The target was [ribosomal protein bS18]-alanine N-acetyltransferase from Gallaecimonas.

Target sequence: MTFSTASPADLPALQFIESHQDYPWSETQLASCFGEGYRVRLLWQDNLTVGFSICQRVLDESTLFNICVLPACRGLGFGKLLMDDLIVEARAAGDSAIFLEVRASNSEAIGLYRRMGFEEVGRRKGYYPTVSTREDALVMRFSLDKV

Starting minibinder sequence: MVVRSATAVFTDADGEEHTVTLELMSDGKIHVRVDGMPAAVSRRLFSDLDNRERLKAIAAALR

A model of the two together, with the target as the first chain:
Amino acid sequence: MTFSTASPADLPALQFIESHQDYPWSETQLASCFGEGYRVRLLWQDNLTVGFSICQRVLDESTLFNICVLPACRGLGFGKLLMDDLIVEARAAGDSAIFLEVRASNSEAIGLYRRMGFEEVGRRKGYYPTVSTREDALVMRFSLDKV
Amino acid sequence: MVVRSATAVFTDADGEEHTVTLELMSDGKIHVRVDGMPAAVSRRLFSDLDNRERLKAIAAALR
Repeated sequence: MTFSTASPADLPALQFIESHQDYPWSETQLASCFGEGYRVRLLWQDNLTVGFSICQRVLDESTLFNICVLPACRGLGFGKLLMDDLIVEARAAGDSAIFLEVRASNSEAIGLYRRMGFEEVGRRKGYYPTVSTREDALVMRFSLDKV
Repeated sequence: MVVRSATAVFTDADGEEHTVTLELMSDGKIHVRVDGMPAAVSRRLFSDLDNRERLKAIAAALR
């Protein structure tokens, strides 16, 4: 397993992987993530891109905006590898914390984030669209304070 | 512990105003809040280059 930092040339790979999500970002949304402060990482198994993460640093804090693993590659710990890569980079950069937003109904992802040390610090009512209405977002935080 | 803080109003791409607070912590790190929430909820606000530069300027003045 290896990582690489994506460039705009990798947009087709991002779009392909993202298209398998329940609520996929548009091509425009994905393309907007190559500006200042963004870091887009690809996870490779041999010559195959199996997942990605998109984060943005603002001052001393990083935020994970999207994380995606190909459906056939789920359950193999690749989501954790992507999260570990983000944590290593954020710590090396001197961030004080990593934040993320997650649909309140996504119990599996929330469970993973809690096991990794993320904790809930806020909630946005009706933030995410669903098929018929809207759903809350949990805001979770991982502390990088010196120990 | 918060040593100093600064608050300013930022405008997003849709023209909506947001209250942004920067908190300078005793370890020298700056925590950012948007409308009382961590900056995580403000992707649209800080993808704008003018907003990012303004935020950096406020942070520099705070330090």

Every structure and binding outcome described here came from computational prediction, and none was measured.

## Round 1

The first substitution was Phe46 to Leu, in a binder loop. The phenylalanine had rested against target Val58 and made a backbone hydrogen bond to target Gln56. Once leucine was introduced, the predicted interaction weakened, and the starting sequence remained the working design. Leu46 still met target Val58, but the hydrogen bond disappeared, as did contacts from binder Pro38 to target Val139 and from binder Val41 to target Glu101. The larger ring may have helped position the loop.

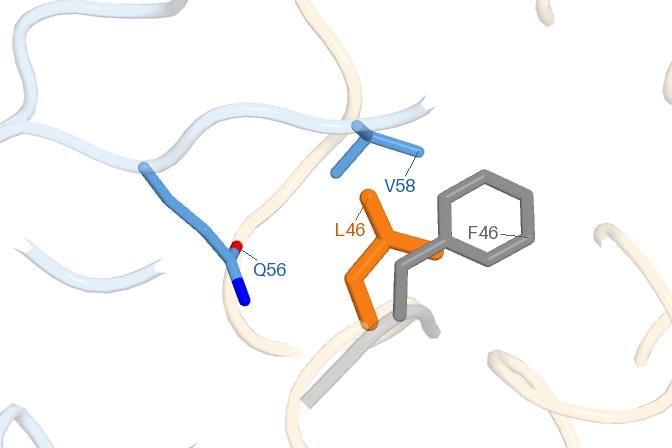
Phe46 to Leu, with the old side chain in gray, the new one in orange and target Gln56 and Val58 in blue. Only one of the repeated predictions is pictured each time, with dashes for its possible hydrogen bonds; only those that persist from model to model count as bonds in the text.

## Round 2

This round combined the loop substitutions Pro38 to Arg, Val41 to Ser and Arg43 to Tyr. Pro38 had touched target Phe99 and Val139, Val41 target Glu101 and Arg124, and Arg43 target Trp25, Ser32 and Phe65. The resulting variant was predicted to bind more loosely than the working design. Arg38 formed a salt bridge with target Glu61 but approached target Arg141, Ser41 made only glancing contacts, and Tyr43 retained only target Phe65. Charge repulsion and poorer packing could both have contributed.

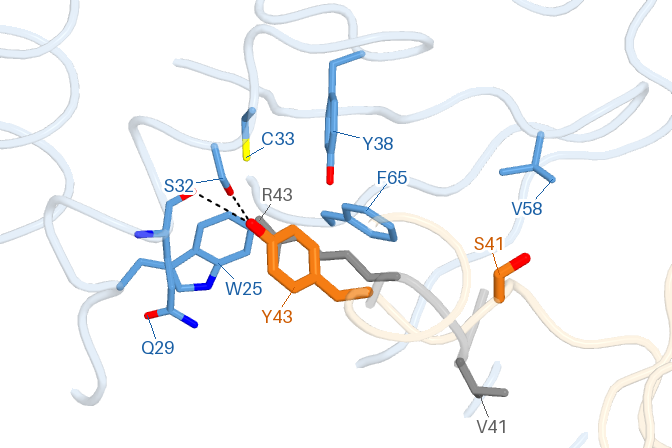
Arg43 to Tyr and Val41 to Ser, with target Trp25, Ser32, Val58 and Phe65.

## Round 3

Lys29 to Glu altered the binder's third strand, where the lysine had lain against target Asp60 and Ser96 and hydrogen-bonded to the backbone of target Gly94. After this substitution, predicted affinity was much lower. The variant could not be placed reliably on the target. Reversing the charge beside target Asp60 probably turned attraction into repulsion.

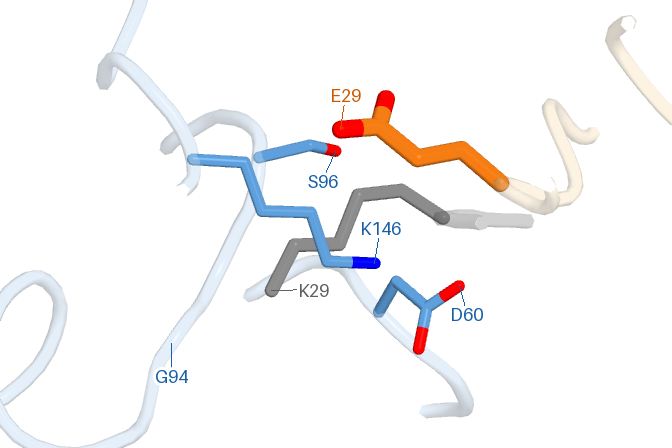
Lys29 to Glu, with target Asp60, Gly94, Ser96 and Lys146.

## Round 4

Lys29 to Asn put a neutral amide at the same site, beside target Asp60, Gly94 and Ser96. As a result, computed affinity decreased. Asn29 reached only target Ser96, and binder Pro38, Ala40 and Val41 also lost contacts. The milder penalty relative to glutamate suggested that losing lysine's length and charge was costly, and that an acid added to the cost.

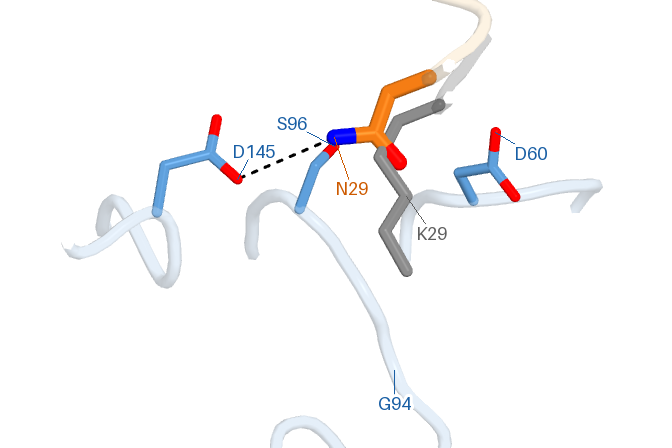
Lys29 to Asn, with target Asp60, Gly94, Ser96 and Asp145.

## Round 5

Leu49 to Met and Lys56 to Phe, in the binder helix, accompanied Arg63 to Ala at the C terminus. Leu49 had grazed target Glu36, while Lys56 and Arg63 had formed salt bridges with target Glu36 and Asp60, respectively. The variant was predicted to associate about as readily as the working design and was not retained. Met49 settled against target Glu36 and Phe56 against target Leu59, whereas Ala63 had no consistent partner. Either the new packing offset the lost salt bridges, or those bridges mattered little.

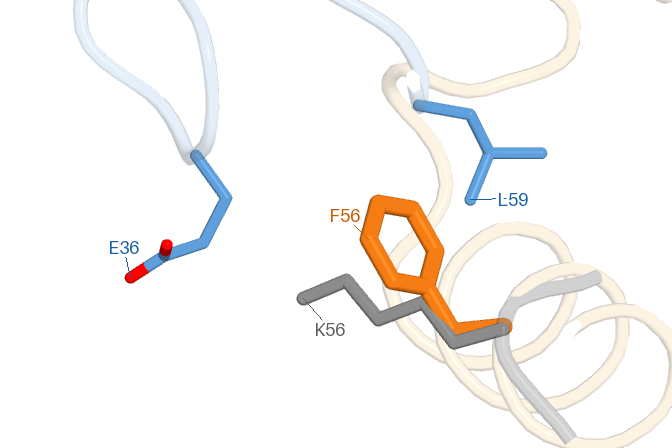
Lys56 to Phe, with target Glu36 and Leu59.

## Round 6

Asp27 to His, Lys29 to Ser and Leu49 to Gly were tested together. Loop residue Asp27 had sat near the similarly charged target Asp145, Lys29 had engaged target Asp60, Gly94 and Ser96, and Leu49 had bordered target Glu36. With these in place, the modelled interaction weakened. His27 met target Val147 and binder Arg52 paired with target Glu36, but Ser29 scarcely reached the target and Gly49 made no lasting contact. Loss of the lysine was a plausible cause, although glycine may also have loosened the helix.

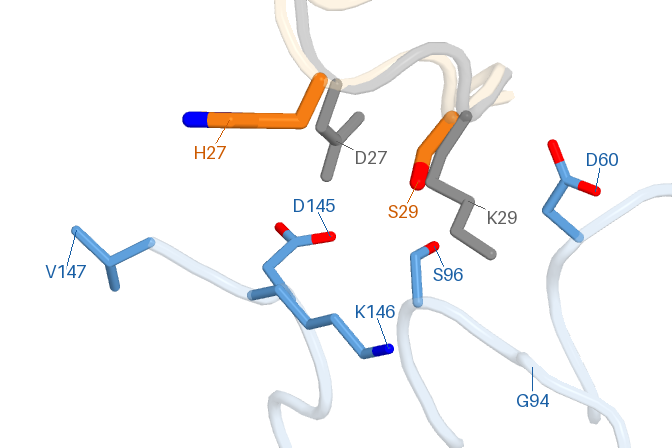
Lys29 to Ser and Asp27 to His, with target Asp60, Ser96, Asp145 and Val147.

## Round 7

Next came Leu22 to Ile, Arg43 to Glu and Leu49 to Ala. Leu22, in the second strand, had touched target Leu59; Arg43 had met target Trp25, Ser32 and Phe65; and Leu49 had skirted target Glu36. The result was a far looser predicted binder than the working design. Ile22 and Ala49 lacked stable contacts, Glu43 only brushed target Tyr127, and binder Val41 lost its hold on target Glu101 and Arg124. The charge reversal may have rearranged the loop, but its effect was not isolated.

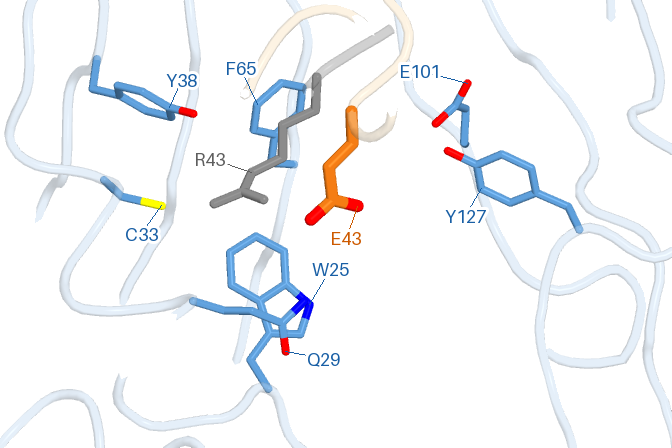
Arg43 to Glu, with target Trp25, Phe65, Glu101 and Tyr127.

## Round 8

Gly28 to Asp changed a third-strand residue in marginal contact with target Asp60. Afterwards, predicted affinity was about the same, and glycine was kept. Asp28 remained peripheral, which may explain why an acid was tolerated here but not at binder position 29. The links from Pro38 to target Val139 and from Val41 to target Glu101 vanished, suggesting that neither was essential in this design.

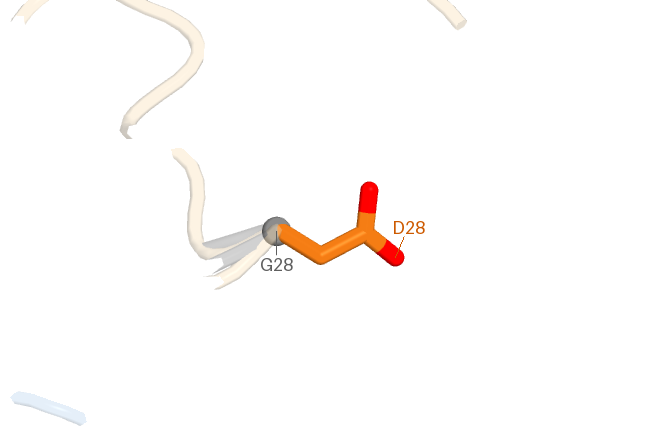
Gly28 to Asp, with no target residue near enough to be drawn.

## Round 9

Arg33 to Asn, in the third strand, joined Leu55 to Gln and Ala59 to Val in the helix. Arg33 had lightly touched target Glu61, and both helix residues had pressed against target Leu59. As a result of these substitutions, computed affinity fell sharply. No dependable binding geometry emerged. A polar glutamine or a bulkier valine could have disrupted the nonpolar surface around target Leu59.

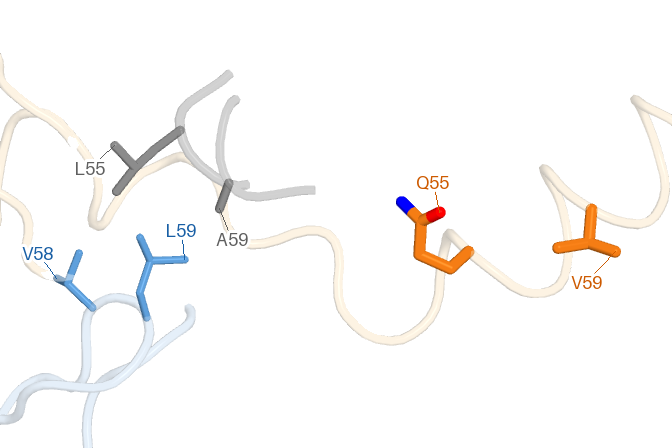
Leu55 to Gln and Ala59 to Val, overlaid on the earlier design's pose, with target Val58 and Leu59.

## Round 10

Arg43 to Lys replaced the loop side chain that had lain against target Trp25 and Phe65 and hydrogen-bonded to target Ser32. This variant was expected to associate about as readily as the working design and was not adopted. Lys43 gave up those contacts and only skimmed target Tyr127. The arginine's specific contacts therefore seemed dispensable, though its positive charge may have mattered.

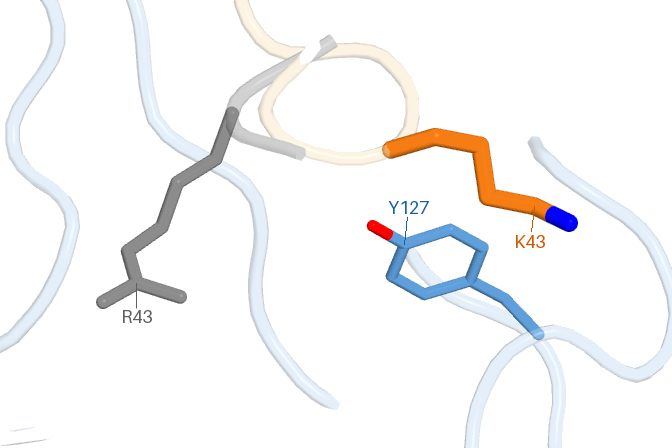
Arg43 to Lys, with target Tyr127 and the earlier binder superposed on the variant's pose.

## Round 11

Ala39 to Pro affected a loop residue that had hardly reached target Glu61. Once proline was introduced, the predicted interaction weakened greatly. The complex could not be modelled with confidence, so contacts offered no explanation. Proline restricts backbone rotation and may have been incompatible with the loop's shape in this design.

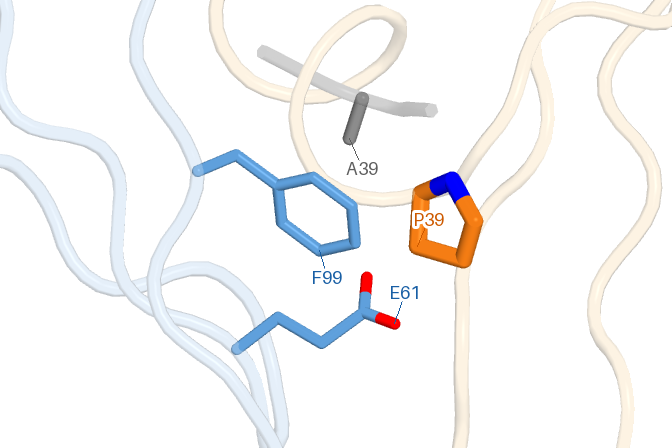
Ala39 to Pro, overlaid on the earlier design's pose, with target Glu61 and Phe99.

## Round 12

This round evaluated Pro38 to Ala, Ala40 to Leu and Ser47 to Ile. In the loop, Pro38 had touched target Phe99 and Val139, Ala40 had also met target Phe99, and Ser47 had hydrogen-bonded to target Tyr38. The variant was predicted to bind much more loosely than the working design. Ala38 kept only target Phe99, Leu40 and Ile47 made faint contacts, and Val41 disengaged from target Glu101 and Arg124. Greater flexibility, misplaced bulk and the missing hydroxyl were all possible causes.

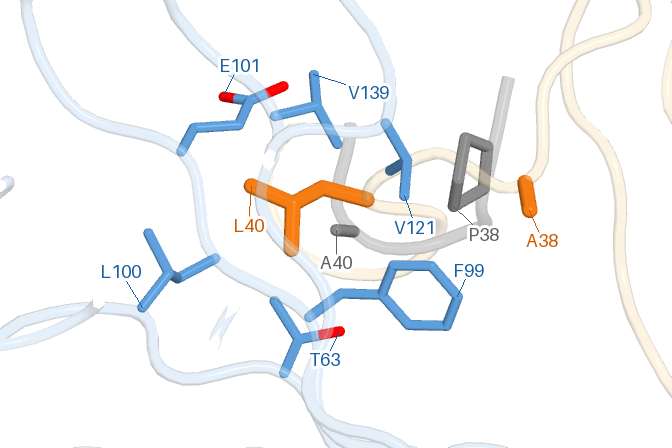
Ala40 to Leu and Pro38 to Ala, with target Thr63, Phe99, Glu101 and Val139.

## Round 13

Met37 to Leu and Ala40 to Pro in the loop were combined with Arg52 to Met in the helix. Met37 had contacted target Gly122 and Val139, Ala40 had touched target Phe99, and Arg52 had hydrogen-bonded to the backbone of target Arg57. After these substitutions, predicted affinity was higher, and all three entered the working design.

Leu37 now lay against target Arg124, Pro40 against target Glu61 and Phe99, and Met52 against target Glu36 and Val58. Binder Pro38 shifted from target Phe99 and Val139 to target Val121. Proline may have stabilized a different loop shape, but no single substitution could be credited.

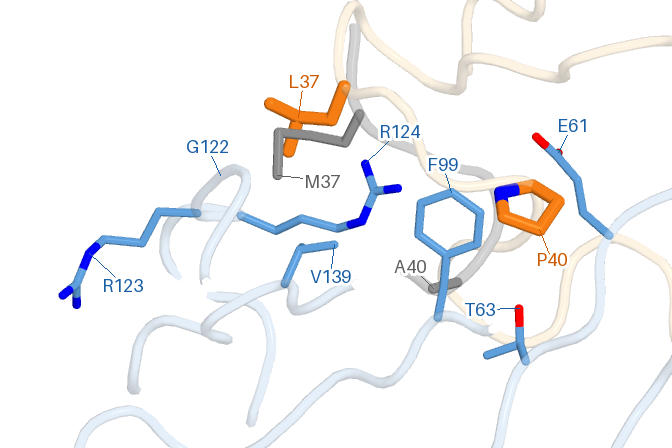
Ala40 to Pro and Met37 to Leu, with target Glu61, Phe99, Arg124 and Val139 and the earlier binder superposed on the variant's pose.

## Round 14

Pro38 to Ala, Arg43 to Tyr and Ala59 to Pro were made together. Pro38 had rested on target Val121, Arg43 had by now only grazed target Tyr127, and Ala59 had met target Leu59. In consequence, computed affinity dropped steeply. No trustworthy arrangement of the complex was obtained. Proline lacks the amide hydrogen used in helical bonding and may have distorted the helix facing target Leu59, although both loop substitutions had also appeared in earlier unfavorable combinations.

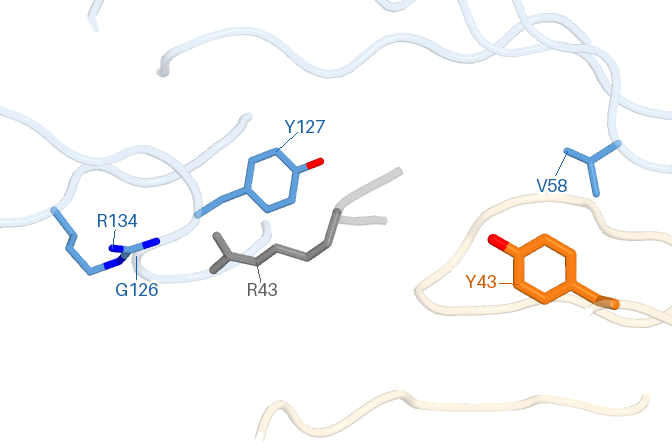
Arg43 to Tyr, overlaid on the earlier design's pose, with target Val58, Gly126, Tyr127 and Arg134.

## Round 15

Ser42 to Glu changed a loop residue at the fringe of target Glu101, Arg124 and Tyr127. The variant was modelled as associating about as readily as the working design, which kept its serine. Glu42 made only slight contact with target Phe65, Arg124 and Tyr127, and binder Val41 left target Val58. The acid formed no salt bridge with the nearby arginine, perhaps explaining the lack of benefit.

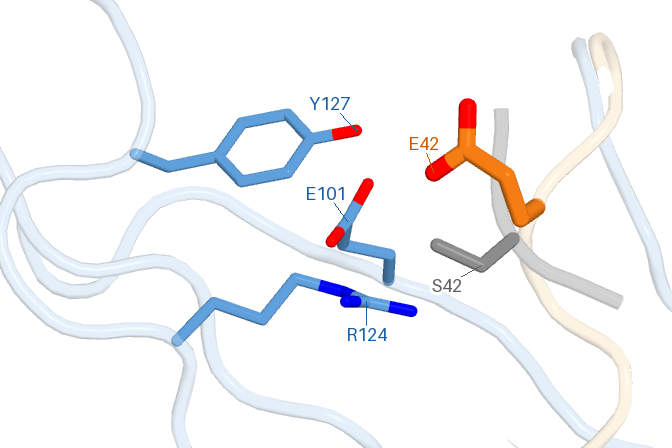
Ser42 to Glu, with target Glu101, Arg124 and Tyr127.

## Round 16

Ala39 to Pro was tested again, now in a loop where the alanine lay against target Phe99. Once it was introduced, the predicted interaction strengthened, and the substitution was carried forward.

Pro39 itself only brushed target Glu101 and Arg124. However, binder Arg33 gained a salt bridge with target Glu61, Lys29 regained target Ser96, and Pro38 replaced Pro40 against target Phe99. The benefit probably arose through backbone shape. Since the same substitution had been strongly unfavorable in round 11, its effect depended on the round 13 changes, plausibly the adjacent Pro40.

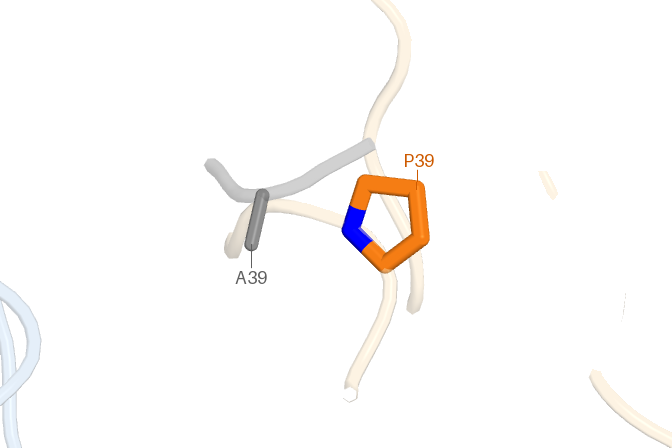
Ala39 to Pro, with the earlier binder superposed on the variant's pose and no target residue near enough to be drawn.

## Round 17

Val41 to Pro extended the run of loop prolines. The valine had contacted target Phe65 and Glu101 and made backbone hydrogen bonds to target Glu101 and Tyr127. The resulting variant was a looser predicted binder than the working design. Pro41 scarcely touched target Arg124, and binder Ser42 lost its hydrogen bonds to target Tyr127, although Arg43 returned to target Trp25 and Phe65. Proline cannot donate a backbone hydrogen bond and probably displaced this segment.

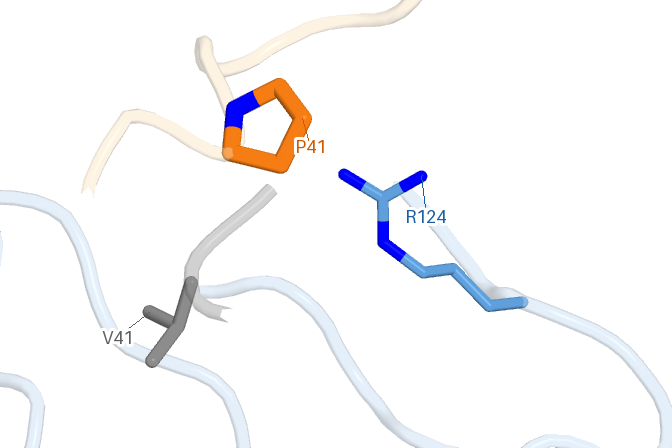
Val41 to Pro, with target Arg124 and the earlier binder superposed on the variant's pose.

## Round 18

Leu49 to Lys altered a helix position at the edge of the interface, just touching target Glu36. After the substitution, computed affinity was higher, and lysine joined the working design. Lys49 had no persistent target partner, so contacts did not explain the gain. Longer-range attraction to target Glu36 was one possibility, which the methionine, glycine and alanine tried earlier could not have supplied.

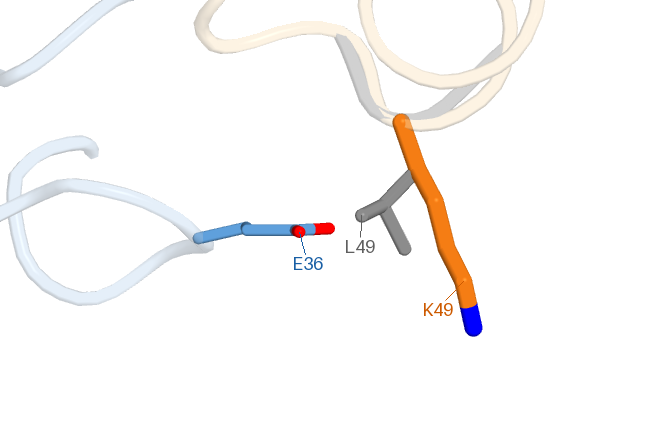
Leu49 to Lys, with target Glu36.

## Round 19

Lys29 to Glu, Ser42 to Arg and Leu55 to Asp spanned strand, loop and helix. Lys29 had engaged target Asp60, Gly94 and Ser96, Ser42 had hydrogen-bonded to target Tyr127, and Leu55 had leaned on target Leu59. As a result of these substitutions, predicted affinity decreased greatly. The binder's placement was too uncertain to assign contacts. Glu29 alone had been very damaging in round 3, and an acid facing target Leu59 may have compounded the effect.

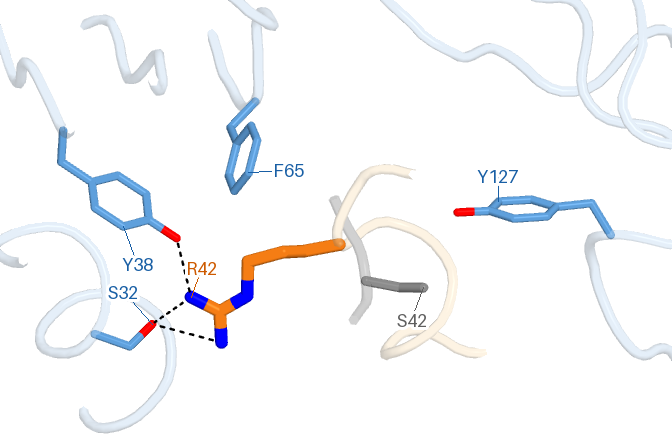
Ser42 to Arg, with target Ser32, Tyr38, Phe65 and Tyr127.

## The final design and what the predictions favored

The best design emerged in round 18 and was predicted to bind far better than the start. It carried Met37 to Leu, Ala39 to Pro, Ala40 to Pro, Leu49 to Lys and Arg52 to Met, and its interface was modelled with confidence.

Final sequence: MVVRSATAVFTDADGEEHTVTLELMSDGKIHVRVDGLPPPVSRRLFSDKDNMERLKAIAAALR

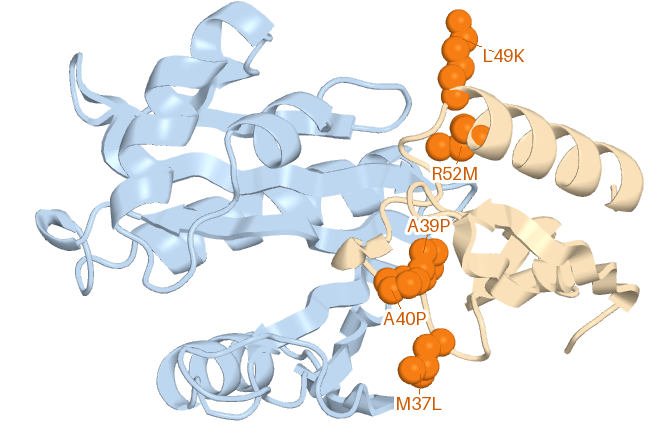
The final complex, with the target in pale blue, the binder in pale orange and side chains that differ from the start as orange spheres.

The predictions favored a nonpolar surface around target Leu59, supplied by binder Ile30, Val32, Leu55 and the small Ala59, with the third strand's backbone bonded to target Asp60 and Glu61. Beside it, binder position 29 was best served by a long, positive lysine. Binder Arg33, Lys56 and Arg63 paired with target acids, although the last two were replaceable in one combination. Lysine was also preferred at the peripheral position 49.

In the binder loop, the favored arrangement placed Leu37 against target Arg124 and prolines at positions 38 to 40, with Pro39 helping only after the round 13 substitutions. Val41 offered backbone hydrogen bonds to target Glu101 and Tyr127, while Ser42 and Ser47 bonded to target Tyr127 and Tyr38, respectively. Binder Arg44 occupied the site at target Trp25, Ser32 and Phe65, and phenylalanine at binder position 46 suited target Val58 better than leucine.

The predictions disfavored replacing binder Lys29, especially with an acid, and placing proline at position 41. On the weaker evidence of combined substitutions, they also argued against polar residues at binder position 55, valine or proline at 59, and loss of Pro38 or of the positive charge at 43.